Designing a minibinder against a pentatricopeptide repeat protein

The target was a pentatricopeptide repeat-containing family protein from Mesangiospermae.

Target sequence: MEFGGLKPNDITFLSLLCGCSHTGLTDEGLECFNEMISRHNIVPRAEHFSCMVDLYARRGQLEEAYNMICRMNIKPNASLWGAILGACSIYGNMPLGKTAAMHIFGMDPENLVNYVVLASIYTAAGAWNNAWKVRNLLKERKLKKATASSLLQSTEIKFELLQAN

Starting binder: SEEEKEVVEMIRKLMGVSEEEAEKAVKAIKKFAEEHGIDYSNLLKKAKKNPLLLIMMLLIVGAITPEEAYELIEKAQQ

Here is the predicted structure of the unmutated complex.
Amino acid sequence: MEFGGLKPNDITFLSLLCGCSHTGLTDEGLECFNEMISRHNIVPRAEHFSCMVDLYARRGQLEEAYNMICRMNIKPNASLWGAILGACSIYGNMPLGKTAAMHIFGMDPENLVNYVVLASIYTAAGAWNNAWKVRNLLKERKLKKATASSLLQSTEIKFELLQAN
Amino acid sequence: SEEEKEVVEMIRKLMGVSEEEAEKAVKAIKKFAEEHGIDYSNLLKKAKKNPLLLIMMLLIVGAITPEEAYELIEKAQQ
Repeated sequence: MEFGGLKPNDITFLSLLCGCSHTGLTDEGLECFNEMISRHNIVPRAEHFSCMVDLYARRGQLEEAYNMICRMNIKPNASLWGAILGACSIYGNMPLGKTAAMHIFGMDPENLVNYVVLASIYTAAGAWNNAWKVRNLLKERKLKKATASSLLQSTEIKFELLQAN
Repeated sequence: SEEEKEVVEMIRKLMGVSEEEAEKAVKAIKKFAEEHGIDYSNLLKKAKKNPLLLIMMLLIVGAITPEEAYELIEKAQQ
């Protein structure tokens, strides 16, 4: 993809991938991602992988989302594992959700993030009453803590968006 | 290892179980970490410093039930 003689950069492709994600254009998103790497020699960042994971996850293609993570040359951050976990809670993929959760735990997140992870595991397991109880605990802890880490905010936004339906 | 011994003791105190049961739980965490490419030594260090993380790891590996995990989390928040 070229834009009237302007040279696309990593932000250009991030915008394109987000657009594909929002519209459900999975094949177009994959082509865009591959073109970014092969034609323009742009190294994908966590945000680009997150867009691809979100694209696959919105469609319930969790194995493809996980394969995208497994093919990275860079270590996934907690935000990326949070996106996987959120999709797992919606589509009921408990084995992958457990994997994502354990990766997040190894990154020593704040306890508010731990509550979000726990709620997502309960939701993925169909333990709706336990998930509801944990979400209430999370709301109480958020009110007591004025600021949240970037990880916590990113993870919560993903979960809330996925849960709104 | 020394980290393993400390986490075993934490589990004994937290759950009120035997040393044998606590060792089985830590072994389950080790097996899970190795199967999923997660740094076991790092998980132990984090669990030692944060009982909430330990409870959640125990849930993930199936050493405790969802109901047990919720009860332990409420207890740990007091």

All structures and outcomes here were computed, and none has been tested experimentally.

1. The first candidate carried K46N, replacing a helix 3 lysine that formed a salt bridge with target D108. The replacement was predicted to enhance affinity and became the baseline. The binder shifted, and N46 hydrogen-bonded to the backbone of target F105 and packed against P109. A short amide probably suited this exposed backbone, although contacts also changed elsewhere.

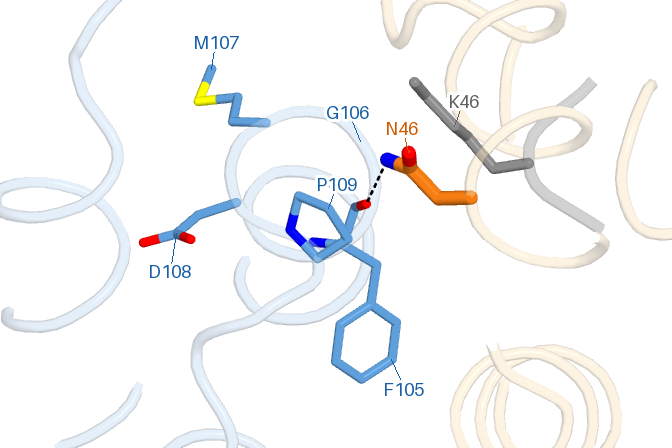
K46N beside target F105, D108 and P109, with the old side chain gray, the new one orange and target residues blue. Here and below, any dashes link polar atoms that lie close in one sampled model; a bond that most other predictions lack is treated as absent in the text.

2. Next came I60V+Q77M. I60, in helix 4, lay against target K98, M102, F105 and L118, while Q77, in helix 5, hydrogen-bonded to R141. This candidate was predicted to bind about as well as the baseline, which stayed. V60 kept only K98 and M102, and M77 exchanged hydrogen bonding for packing against Y115, L137 and R141.

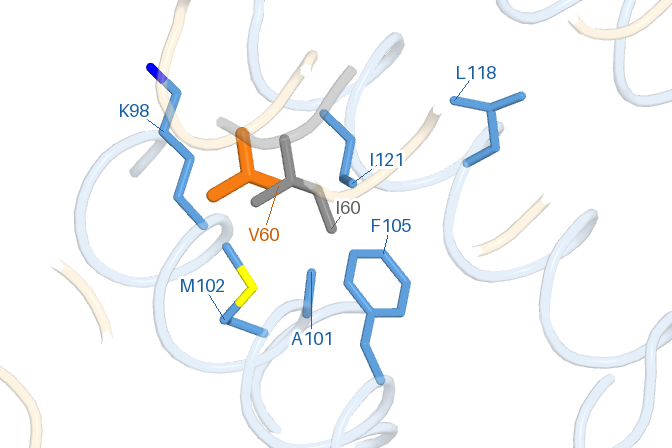
I60V among target K98, M102, F105 and L118.

3. I38V+L53V shortened a loop residue touching target M102 and H103 and a helix 4 residue touching F105 and P109. The modelled complex seemed more tightly bound, and both replacements were carried forward. V38 kept its partners, while V53 retained only P109. Smaller side chains may have let the binder seat more comfortably, but neither was tested alone.

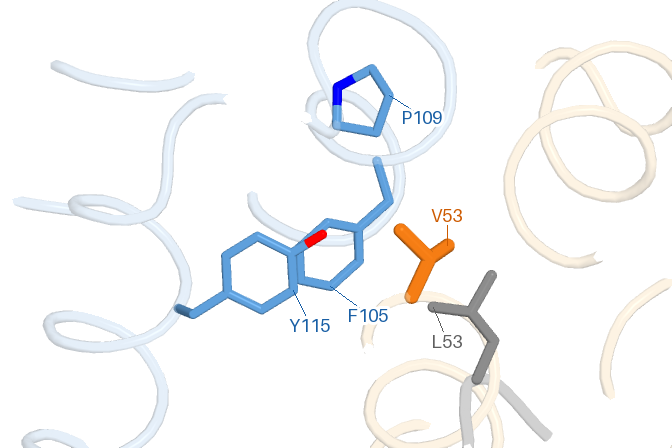
L53V near target F105 and P109.

4. N46K+L52A restored the lysine where asparagine bonded to the target F105 backbone, and trimmed a leucine resting on Y115. Predicted affinity fell sharply, and the candidate was dropped. The binder could no longer be placed reliably. Losing both the backbone bond and the leucine's packing may explain this, though their shares could not be separated.

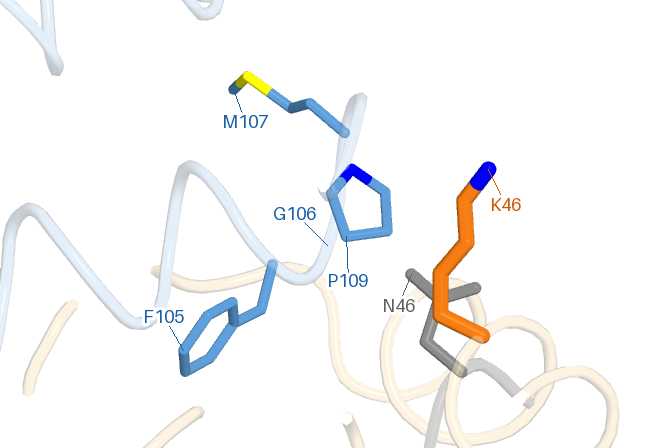
N46K near target F105, G106 and P109.

5. Q77M alone replaced the glutamine hydrogen-bonded to target R141. It was predicted to be an equally good binder, so the baseline remained. M77 packed against L137, L138 and R141, and its backbone hydrogen-bonded to R141. Polar and hydrophobic contacts apparently served about equally here.

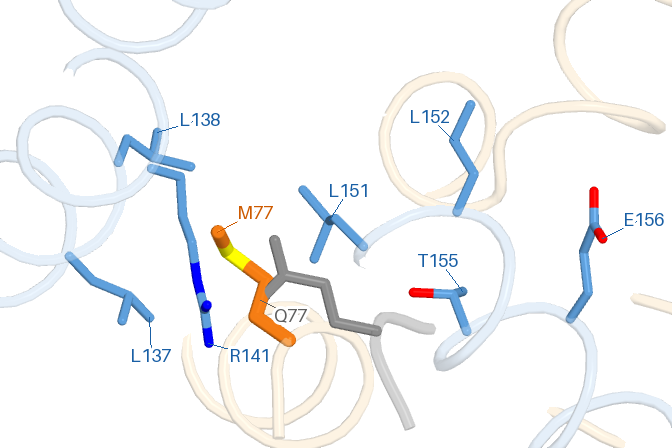
Q77M beside target L137, L138 and R141.

6. V38R put arginine in place of the loop valine lying on target M102 and H103. The complex was predicted to be far more loosely bound, and the replacement was discarded. No dependable binding arrangement emerged. A long, charged side chain probably fitted poorly where compact, nonpolar valine and isoleucine had both been accommodated.

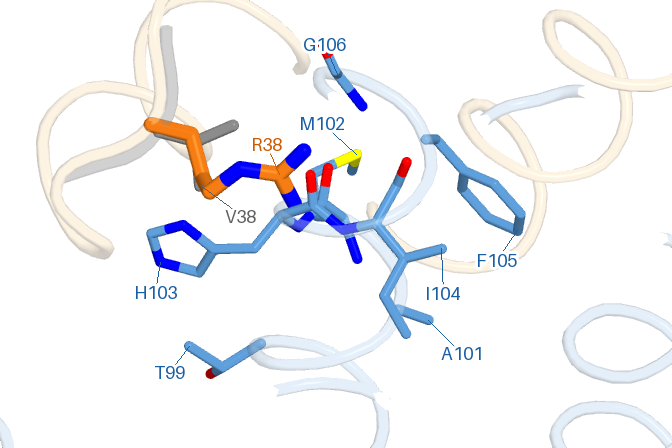
V38R near target M102 and H103, with the variant superposed on the earlier design's pose.

7. In L52Y+V53H+L59T+P66K, the original residues touched target Y115 (from L52), P109 (from V53), Y122 (from L59) and W128 (from L59 and P66). The set was predicted to reduce affinity greatly and was not kept. The binder shifted, H53 lay against F105 and P109, and Y52, T59 and K66 made no lasting contact. Lost packing on the target's aromatic rings was the likely cost, with no single replacement identifiable as the cause.

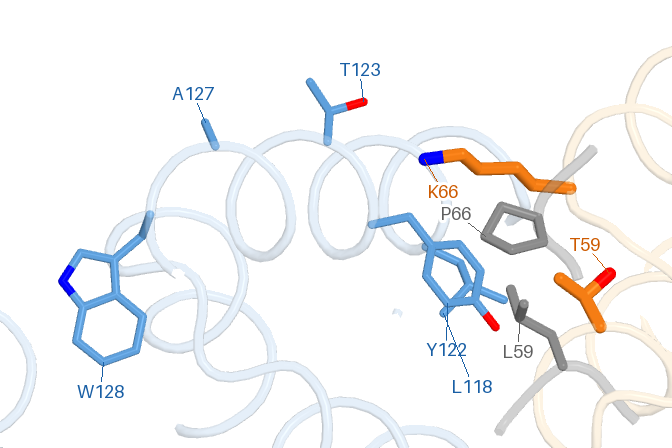
P66K and L59T near target Y122 and W128.

8. F32L+N42L changed a helix 2 phenylalanine covering target K98, T99 and M102, and a helix 3 asparagine against G106. The prediction was for a weaker binder than the baseline, which stood. L42 still touched G106, but L32 reached only M102, and as the binder moved, its L43 and M57 lost M102. The broad ring may have helped seat this region, although L42 could also have contributed.

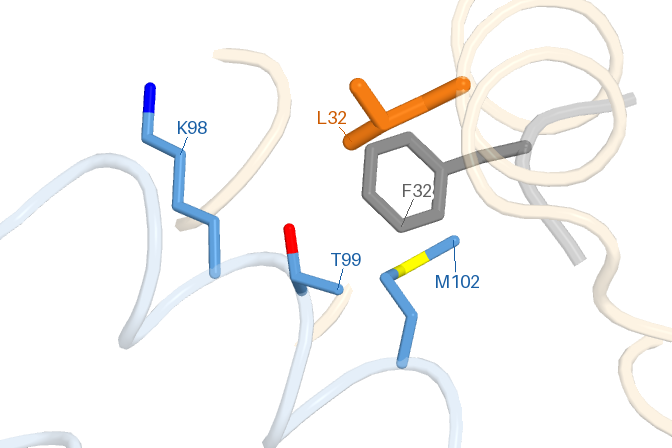
F32L against target K98, T99 and M102.

9. L43E introduced a carboxylate where leucine packed against target M102, F105 and G106. The modelled complex seemed much more loosely bound, and the candidate was set aside. The binder adopted a different orientation, with E43 against W132 and salt-bridged to R135. Burying a charge on the original hydrophobic patch was probably too costly, and the new ion pair did not compensate.

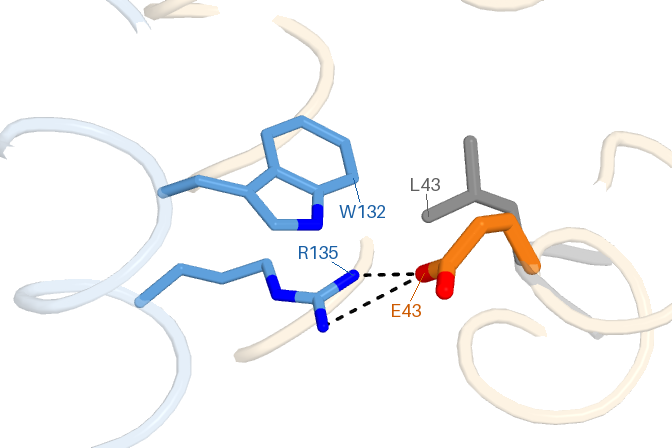
L43E with target W132 and R135, the old binder superposed on the new pose.

10. I60V alone removed a methyl group from the residue contacting target K98, M102, F105 and L118. It was predicted to be affinity-neutral and was not adopted. V60 lost F105 and L118, and binder L43 lost G106. Other binder residues still covered the hydrophobic patch, which may explain the tolerance.

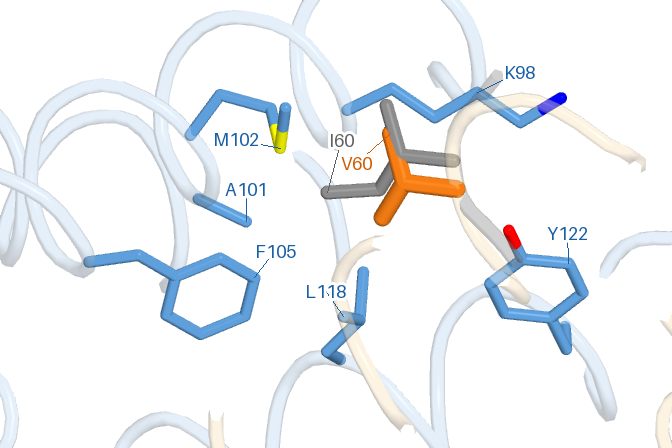
I60V near target K98, M102, F105 and L118.

11. I60V+Q77M returned on the current baseline, where I60 touched target K98, M102, F105 and L118, and Q77 bonded to R141. Predicted binding again roughly matched the baseline, which was retained. V60 held K98 and M102, M77 lay on L137, L138 and R141, and binder A69 picked up W128. The result agreed with each replacement's neutrality alone.

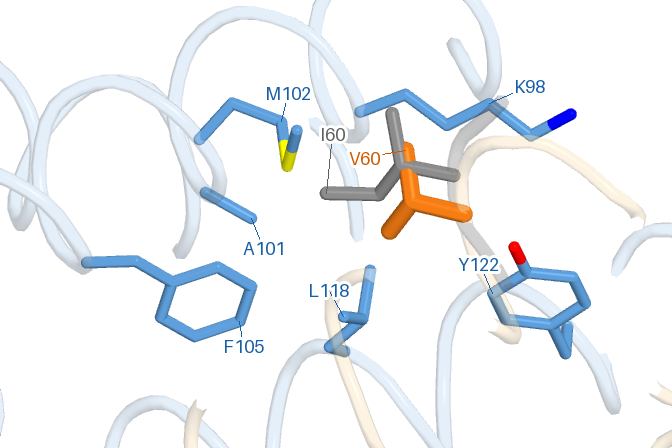
I60V, from the paired replacement, near target M102, F105 and L118.

12. N42G removed the side chain resting on target G106. The modelled complex seemed just as tightly bound, leaving the baseline unchanged. G42 only grazed F105 and G106, suggesting that the asparagine had contributed little.

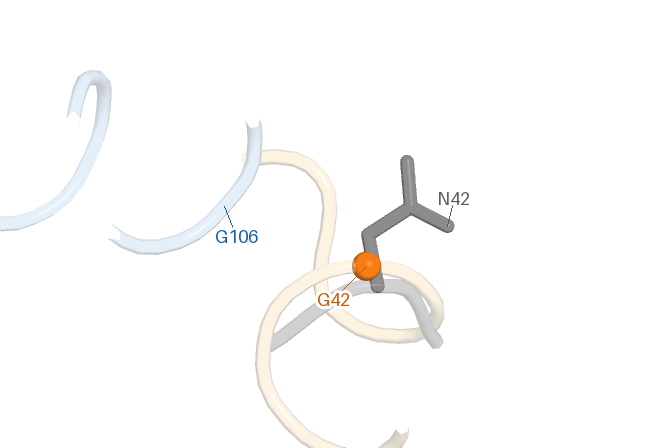
N42G opposite target G106.

13. N46W+M57I+L59F+Q77L altered the contacts of N46 with the target F105 backbone and P109, M57 with M102, L59 with Y122 and W128, and Q77 with R141. A large loss of affinity was predicted, and none was carried forward. W46 bonded to the M107 backbone, I57 touched M102 and F105, F59 moved to I121, and L77 merely brushed Y122. Binder L52 and M56 both left Y115, so the added bulk may have pushed helix 4 out of register.

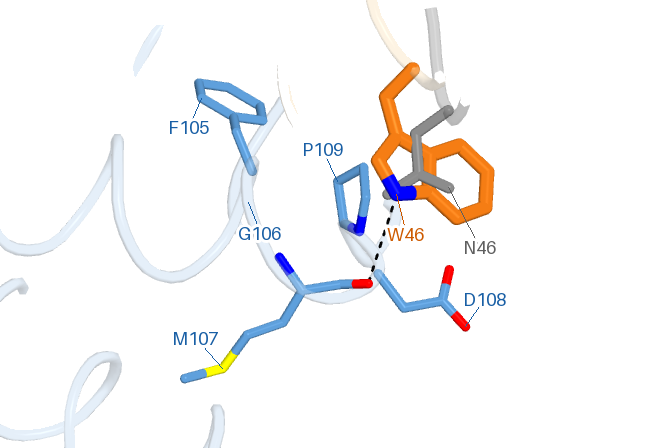
N46W beside target F105, M107, D108 and P109.

14. E3D shortened a helix 1 glutamate that had no persistent target contact. The candidate was expected to bind as well as the baseline, which stayed. D3 also remained clear of the target, consistent with a conservative change away from the interface.

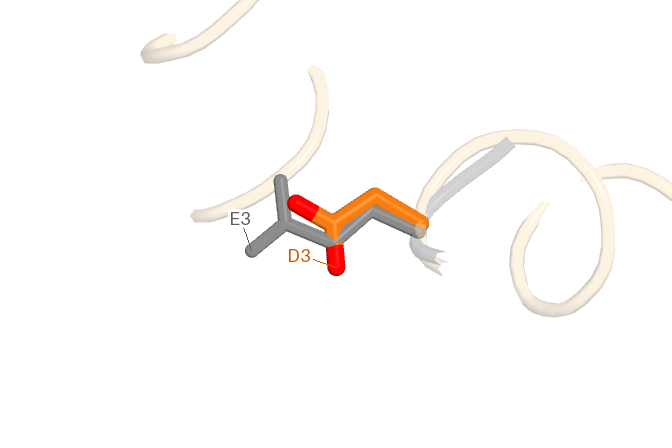
E3D, with no target residue close enough to be drawn.

15. In N42G+L44M+Y70E+Q77M, N42 had touched target G106, L44 had no stable contact, Y70 had lain on K133 and V134, and Q77 had bonded to R141. The modelled complex seemed more tightly bound, and this became the baseline. G42 and M44 made little or no contact. Along helix 5, E70 packed on W128 and V134, I73 gained V134, and M77 met L137, L138 and R141. That helix may have seated better, but since N42G and Q77M were neutral alone, the gain probably involved Y70E, L44M or the combination.

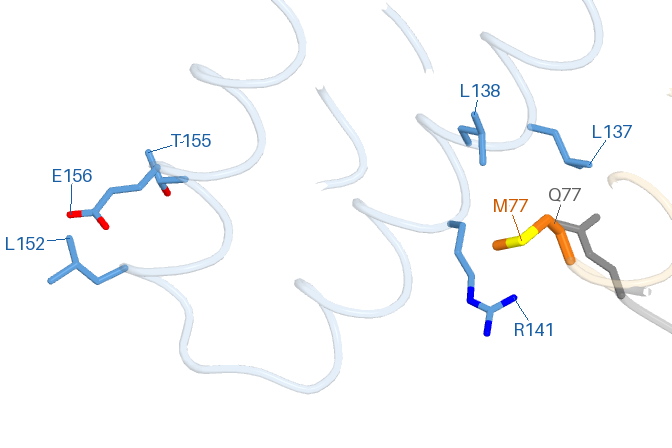
Q77M beside target L137, L138 and R141.

16. V38I+L59V+A69R+E70R changed V38 on target M102 and H103, L59 on Y122 and W128, A69 at the edge of W128, and E70 on W128 and V134. The set was predicted to reduce affinity and was rejected. I38 kept its partners, V59 and R69 only skimmed the target, and R70 bonded to the Q163 backbone. The binder shifted and its L52 left Y115 and L138. Lost packing around W128 plausibly contributed, though no replacement was isolated.

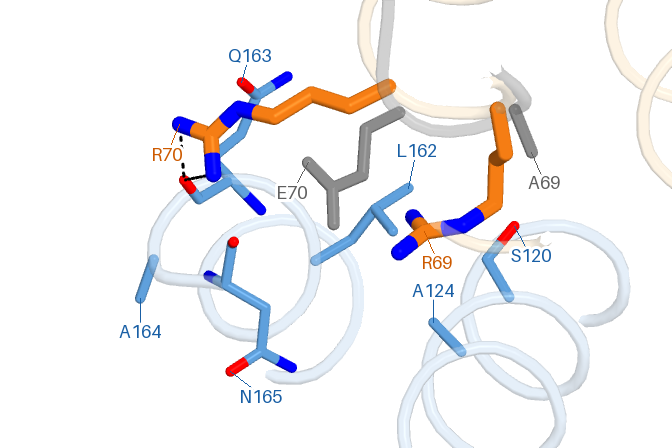
E70R and A69R near target S120, A124, L162 and Q163, the old binder superposed on the new pose.

The best design was candidate 15, carrying I38V+N42G+L44M+K46N+L53V+Y70E+Q77M. It had a confidently modelled interface and was predicted to bind far better than the starting design.

Final binder: SEEEKEVVEMIRKLMGVSEEEAEKAVKAIKKFAEEHGVDYSGLMKNAKKNPLVLIMMLLIVGAITPEEAEELIEKAMQ

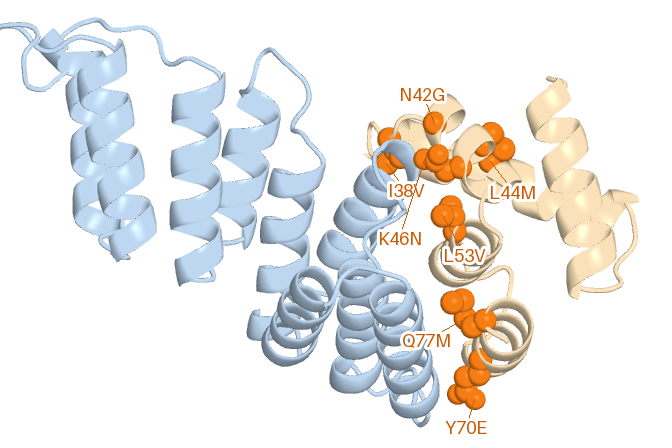
The final complex, with the target pale blue, the binder pale orange and side chains that differ from the start as orange spheres.

The predictions favored hydrophobic cover for target M102 and F105, supplied by binder F32, V38, L43, M56, M57 and I60, with valine tolerated at 60. They preferred a short amide at 46 for the backbone around target F105 and G106, and valine at 53, gained together with V38, against P109. Binder L52, L59 and P66 packed on target Y115, Y122 and W128, and every candidate that altered them fared worse, though always alongside other replacements. In helix 5, the best design placed E70 and I73 against target V134, while 77 accepted glutamine or methionine beside R141. Position 42 needed no side chain. The clearest thing to avoid was charge at binder 38 or 43. Combinations that shrank F32, enlarged N46 or put arginines at 69 and 70 were also disfavored.